Our target is a dihydrolipoamide acyltransferase from Actinomycetota, possibly just one domain of it: MGTSDPPIDVRIPHSGLVEEAVVLEWLVDDGQVVEAGVRLVVIELEKINLEIESPASGRIVILVPASDTEVVVGTTIAQIYA

Our starting binder is a nanobody: QVQLVESGGGLVQAGGSLRLSCAASGIISEFLAVAWYRQDPGKQRALVARILRSGSLKYDDSVKGRFTISRDNAKNTVHLQMNSLKPEDTAVYYCNALSRSDLERYWGQGTQVTVSS

Co-folded model of the target and the binder:
């Protein structure tokens, strides 16, 4: 029987210059088992594109789907469950 | 290396329609985003319409309800259907793609659209 650990949040990283981002594309599927360091998602910050890597190994639950909707920087967009 | 080639531009009277096409050398379903931009003389290119790989759509307010972006993955093309054209729609239109593999943006050569009153 496993223990119930809190999930690890995947957040849009803060940039001192940008307040909002767009989630362009998830590179993994909702519910997929991922390893730490795997590239998860491409986000757009103003005019640059960044990849966010998984902070941990586990099953990803995607909370914010890819769309042209602006999302506040710092928002949790997925969670990783060990 | 991605190559994009636009076609379908030309001269049309106000109220008319044009259909722009963009053929890609890469697999269009593998791009994160494909878009149409316009450029007026002396200005930076401005987004007209974009479709994400997810299917999400974005339009400039000035073209909503008149222009429709679509992609045909089987034919590996992107289209911009331009209806109810106005003289202010006159510009060079560019196809743009954001590649998933290298996160680089690729541009076509552009196609001139001229709308006469």
């Amino acid at each position: 029987m496993g223990t119930s650990d809190p999930p690890i949040d995947v957040r849009i990283p803060h940039s001192g210059l940008v307040e909002e981002a767009v989630v362009l594309e998830w590179l993994v599927d909702d519910g997929q088992v991922v390893e730490a360091g795997v590239r998860l998602v491409v986000i757009e910050l103003e005019k640059i594109n960044l990849e966010i890597e998984s902070p941990a190994s586990g099953r990803i639950v995607i909370l914010v789907p890819a769309s042209d909707t602006e999302v506040v920087v710092g928002t949790t967009i997925a969670q990783i469950y060990a | 290396q991605v190559q994009l080639v636009e076609s379908g531009g030309g001269l049309v009277q106000a109220g008319g329609s044009l259909r722009l096409s963009c053929a890609a050398s890469g697999i269009i379903s593998e791009f994160l985003a494909v878009a149409w931009y316009r450029q007026d003389p002396g200005k930076q290119r401005a987004l007209v319409a974009r479709i994400l790989r997810s299917g999400s759509l974005k339009y400039d307010d000035s073209v909503k309800g008149r222009f429709t972006i679509s992609r045909d993955n089987a034919k590996n093309t992107v289209h911009l259907q331009m209806n109810s054209l106005k003289p202010e729609d006159t510009a060079v239109y560019y196809c743009n793609a954001l590649s998933r593999s290298d996160l680089e943006r690729y541009w076509g050569q552009g196609t001139q659209v001229t709308v006469s009153s």

We number each chain sequentially, without an antibody numbering scheme. On the target's strands, the site mixes greasy residues such as Leu24 and Val42 with the acids Glu25, Glu44 and Glu51, plus Asn49. Its loops add Leu27, Arg39 and the stretch from Ala66 to Glu70. Each mutant is built on the running best and compared with it. All the structures and outcomes here come from computation, and none is measured.

## Mutant 1: L32F

We begin in CDR1 with L32F, where the binder's leucine rests against the target's Glu25 and Val42. Predicted affinity decreases. The mutant has no reliable docked arrangement, so we cannot read its contacts, but a rigid aromatic ring may be too bulky here.

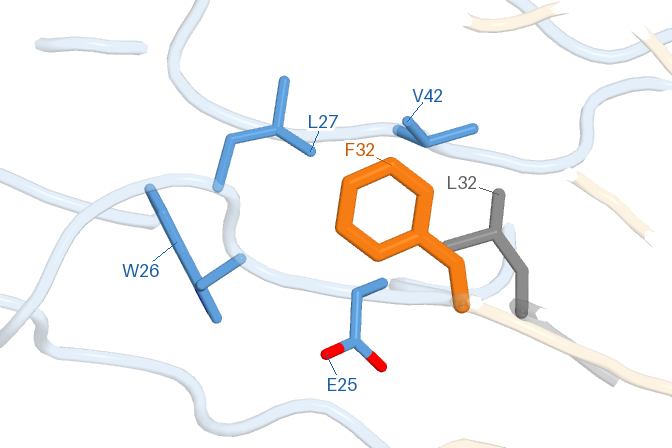
L32F near target Glu25, Trp26, Leu27 and Val42, with the old side chain gray, the new one orange and target residues blue. Here and below, any dashes link polar atoms that lie close in one sampled model; the discussion ignores those that don't recur across predictions.

## Mutant 2: L103W

Over in CDR3, L103W replaces a leucine lying against the target's Val42 and Glu51. This mutant is expected to be a weaker binder, and its placement is uncertain. Tryptophan is still hydrophobic, so its size or shape is the likelier problem.

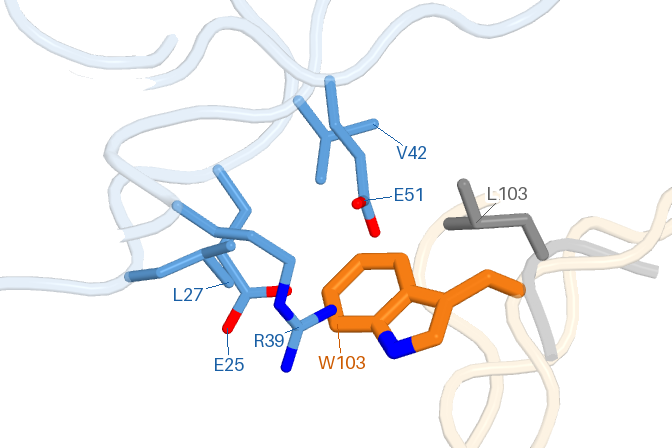
L103W beside target Glu25, Leu27, Arg39, Val42 and Glu51.

## Mutant 3: L103E

Now L103E gives that same leucine, next to target Val42 and Glu51, a negative replacement. The swap is predicted to diminish binding, again without a trustworthy pose. A carboxylate probably suits neither a greasy valine nor a neighboring acid.

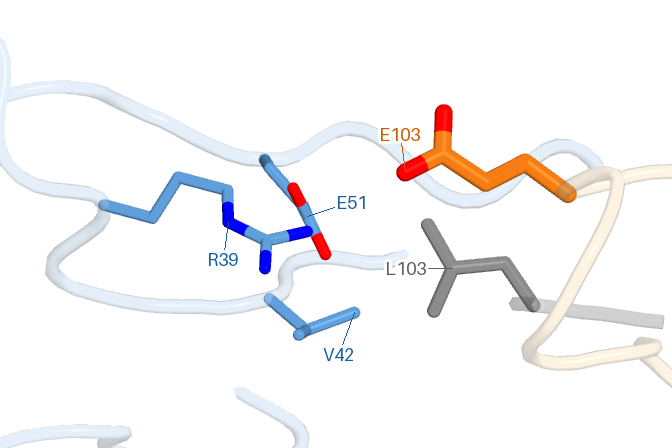
L103E with target Arg39, Val42 and Glu51.

## Mutant 4: S54G/S56G

S54G/S56G removes two CDR2 side chains. Ser54 only grazes the target's Glu25, Ala66 and Ser67, while Ser56 leans on Ser67 and hydrogen-bonds to the backbone of Asp68. The pair ranks lower, with no convincing complex. Lost contacts or a floppier loop could be responsible, and we cannot separate the swaps.

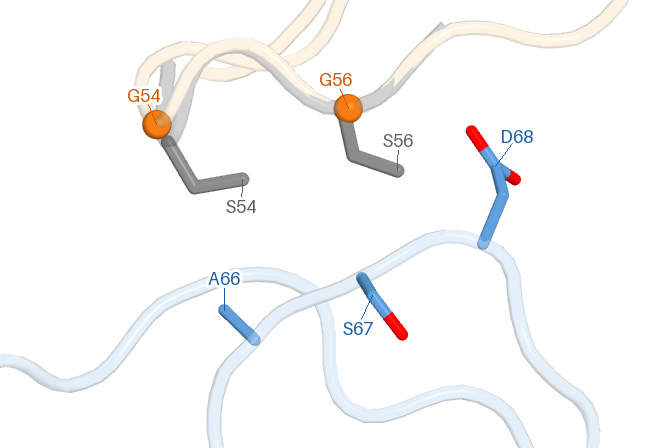
S54G/S56G laid onto the earlier design's pose, by target Ala66, Ser67 and Asp68.

## Mutant 5: L52M/K58T

Staying in CDR2, we have L52M/K58T. Leu52 nestles against the target's Leu24, Ser67 and Asp68, and Lys58 lies along Asp68. The mutant is predicted to bind more weakly, and its docking is unresolved. Methionine is more flexible than leucine, and threonine gives up reach and positive charge; either could matter.

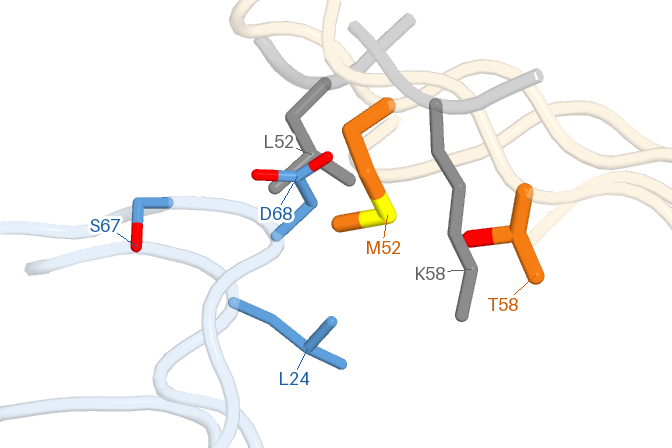
L52M/K58T alongside target Leu24, Ser67 and Asp68.

## Mutant 6: R50L

The binder's Arg50 forms salt bridges with the target's Glu44 and Asp68, and R50L makes it hydrophobic. Predicted affinity falls, and no dependable pose emerges. Leucine cannot pair with those acids, which probably leaves them poorly compensated.

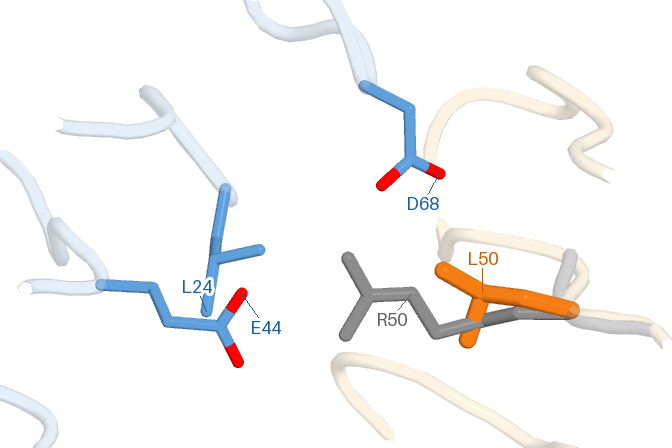
R50L laid onto the earlier design's pose, with target Leu24, Glu44 and Asp68.

## Mutant 7: L52Y

With L52Y we return to the leucine that touches target Leu24, Ser67 and Asp68, changing it alone. We get what is expected to be a weaker binder. There are no reliable contacts to explain this, though tyrosine may crowd a space that leucine fits.

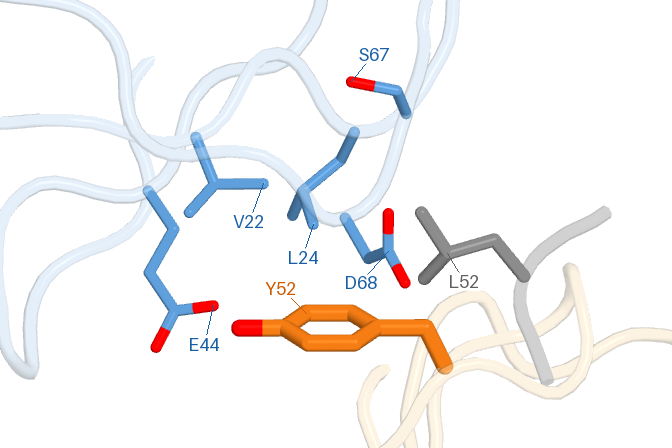
L52Y among target Val22, Leu24, Glu44, Ser67 and Asp68.

## Mutant 8: L98Y/L103Q

L98Y/L103Q changes two CDR3 leucines: Leu98 touches the target's Asn49, and Leu103 its Val42 and Glu51. The combination ranks lower and has no well-defined placement. Neither swap is isolated, although the result is consistent with position 103 preferring a medium-sized hydrophobic side chain.

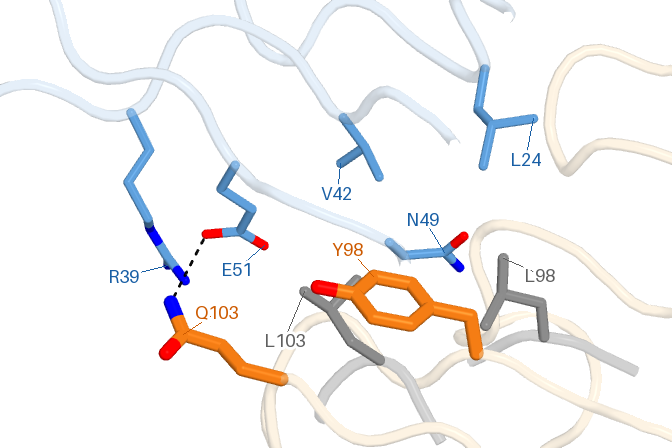
L98Y/L103Q with target Leu24, Arg39, Val42, Asn49 and Glu51.

## Mutant 9: K58R

K58R keeps the positive charge of a binder lysine that lies along the target's Asp68. This mutant is predicted to bind more tightly and becomes the running best. Arginine still rests on Asp68, but adds a salt bridge to it and a hydrogen bond to its backbone. Its broad guanidinium group can donate hydrogen bonds in several directions, which likely suits this acidic loop better than lysine's single amine.

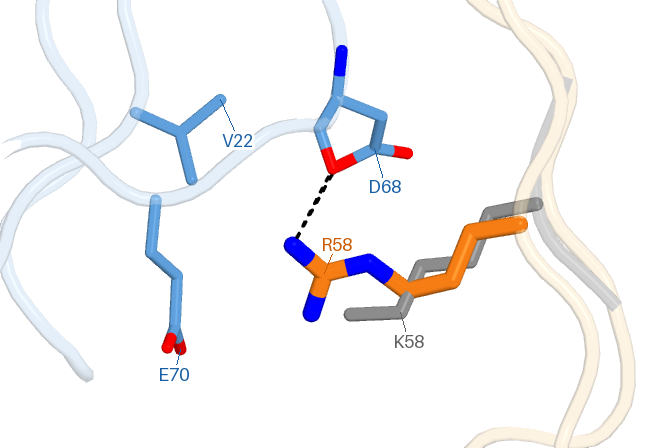
K58R near target Val22, Asp68 and Glu70.

## Mutant 10: L32I

Back in CDR1, L32I exchanges the leucine on target Glu25 and Val42 for its isomer. Predicted affinity increases, so we carry this swap forward along with K58R. Isoleucine keeps those neighbors and also reaches Leu24, while the binder's Arg100 settles against target Leu27. Recall that phenylalanine fared worse here. The inference is that shape matters more than added bulk, with a branch nearer the backbone fitting the patch better.

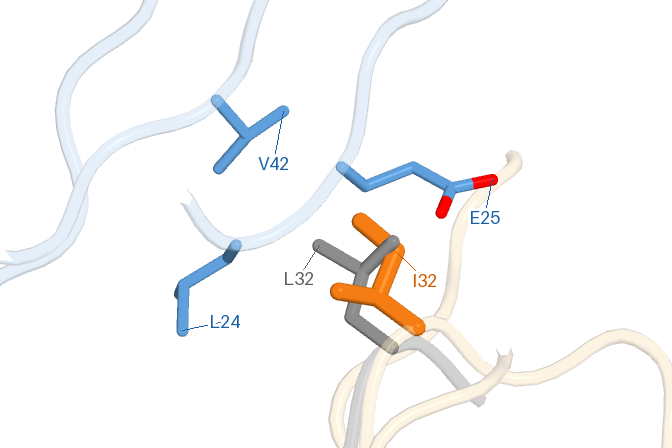
L32I against target Leu24, Glu25 and Val42.

## Mutant 11: R105Y

In the running best, CDR3's Arg105 makes a salt bridge with the target's Glu44 and a hydrogen bond with Asn49. After R105Y, predicted affinity is essentially unchanged, and we do not keep the swap. Tyrosine hydrogen-bonds to Glu44, and the backbone of binder Leu103 picks up Asn49. Meanwhile, binder Leu98 loses its packing on Asn49, as does Arg100 on Leu27. Gains and losses may cancel, and the charge at 105 looks dispensable.

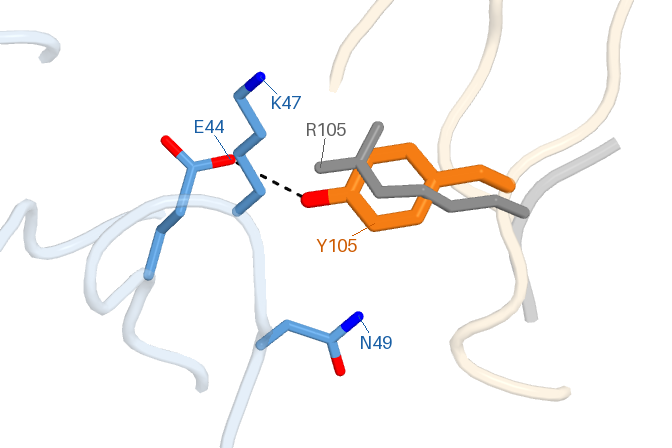
R105Y beside target Glu44, Lys47 and Asn49.

## Mutant 12: F31M/R105Q

F31M/R105Q combines a swap at CDR1's Phe31, which has no consistent contact with the target, with another at Arg105, the partner of target Glu44 and Asn49. Together they are predicted to boost binding, and both join the running best. Met31 makes no lasting contact either, and Gln105 merely brushes Asn49. Elsewhere, binder Arg100 gains a hydrogen bond to the backbone of target Trp26, while Leu98 eases off Asn49. The new side chains' contacts don't explain the gain. CDR3 may be settling differently, but neither swap can take the credit alone.

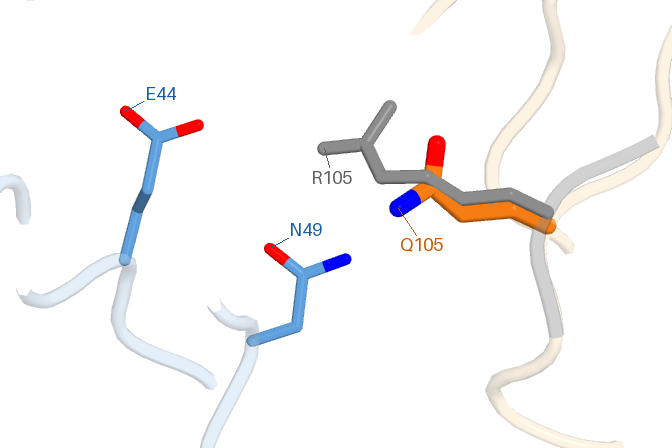
The R105Q swap with target Glu44 and Asn49.

## Mutant 13: R50H/L57F

In R50H/L57F, we alter the arginine that bridges target Glu44 and Asp68, plus a CDR2 leucine that hardly meets Asp68. Predicted affinity drops sharply, and the complex has no credible pose. Histidine is shorter than arginine and mostly neutral, so losing the salt bridges is a plausible cause, though Phe57 may contribute.

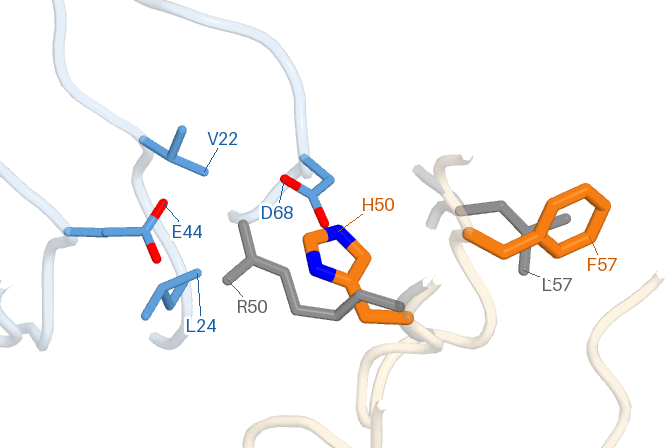
R50H/L57F laid onto the earlier design's pose, near target Val22, Leu24, Glu44 and Asp68.

## Mutant 14: R100F

By now CDR3's Arg100 lies against the target's Glu25, forms a salt bridge with it and hydrogen-bonds to the backbone of Trp26. R100F puts a ring there, and is predicted to diminish binding. Phenylalanine rests on Leu27 instead, and binder Leu98 returns to Asn49. That packing apparently does not repay the lost polar interactions.

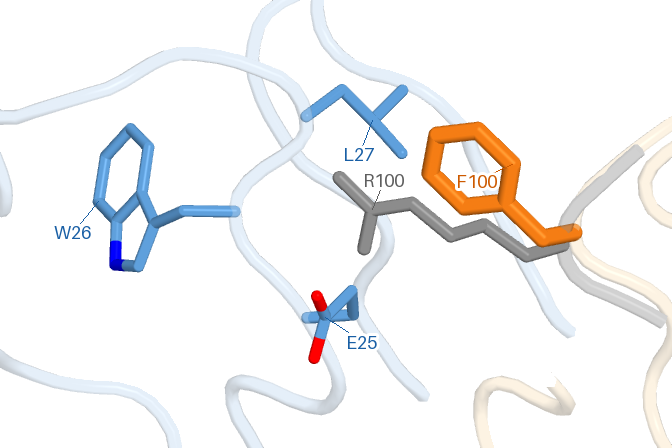
R100F by target Glu25, Trp26 and Leu27.

## Mutant 15: R50A

R50A trims the binder's link to target Glu44 and Asp68 down to a methyl group. This is expected to be a much weaker binder, with no reliable docking. Since this swap comes alone, it points directly at Arg50. As with leucine and histidine, the likely shortfall is a long, positive side chain between the acids.

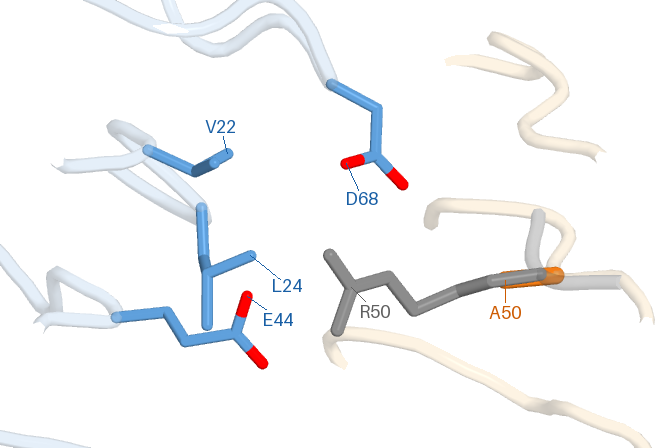
R50A laid onto the earlier design's pose, with target Val22, Leu24, Glu44 and Asp68.

## Mutant 16: R100G

R100G removes the side chain that engages the target's Glu25 and the Trp26 backbone. The mutant ranks far lower. Glycine holds no persistent contact, although binder Leu98 again packs against Asn49. Phenylalanine at least offered some packing, which may explain its smaller penalty; glycine may also loosen the loop.

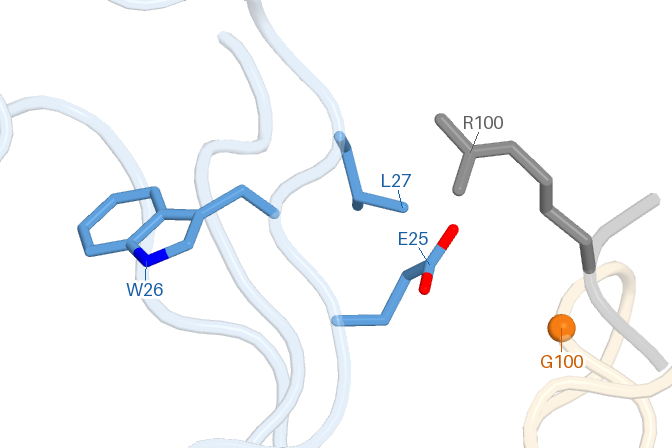
R100G next to target Glu25, Trp26 and Leu27.

## Mutant 17: L98E

L98E places an acid in CDR3, where leucine only skims the target's Leu24, Val42 and Asn49. The mutant is predicted to bind much more weakly. Glutamate does hydrogen-bond to Asn49, so the contacts alone don't explain the loss. Bringing a negative charge near greasy residues on an acidic surface probably costs more than that bond returns.

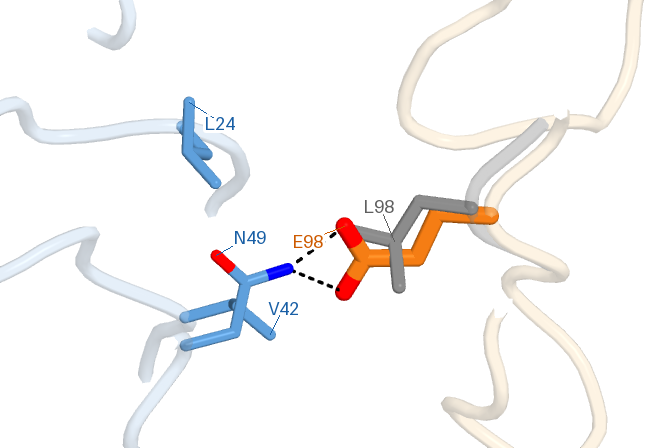
L98E facing target Leu24, Val42 and Asn49.

## What this target wants

The best design overall is mutant 12, carrying F31M/L32I/K58R/R105Q: QVQLVESGGGLVQAGGSLRLSCAASGIISEMIAVAWYRQDPGKQRALVARILRSGSLRYDDSVKGRFTISRDNAKNTVHLQMNSLKPEDTAVYYCNALSRSDLEQYWGQGTQVTVSS

It ranks far higher than the start, and its interface is predicted with confidence.

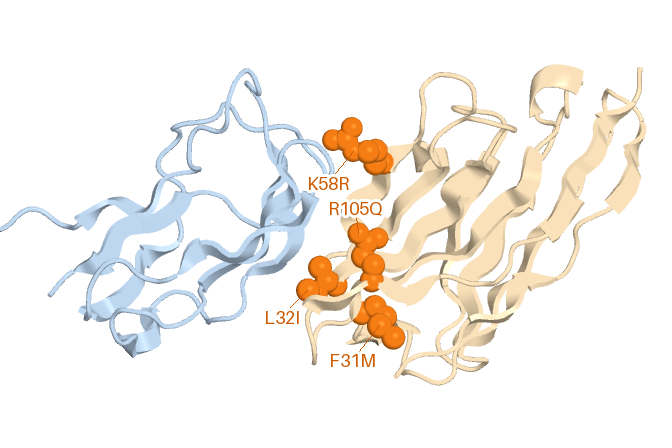
The final complex, with the target pale blue, the binder pale orange and the side chains that differ from the start as orange spheres.

So what do the predictions favor? First, arginines that meet the target's acids. In the final model, binder Arg50 pairs with Glu44 and Asp68, Arg58 with Asp68 and Glu70, and Arg100 with Glu25. Arg58 and Arg100 also hydrogen-bond to the target's backbone. Arg53 pairs with Glu25 too, though we never vary it. Not every salt bridge is needed: position 105 takes a neutral residue at no apparent cost.

Second, they favor medium-sized aliphatic side chains. Binder Ile32 covers the target's Leu24, Glu25 and Val42, and Leu52 sits on Leu24, Ser67 and Asp68. Leu103 ends up against Leu27, Arg39 and Glu51. Nearby, the binder's small, polar Ser56 hydrogen-bonds to Ser67 and the Asp68 backbone, although it is only tested in a pair.

Finally, the predictions argue against aromatic rings at binder positions 32, 52 and 103, acids at 98 and 103, glycines at 54 and 56 together, and giving up the arginine at 50 or 100.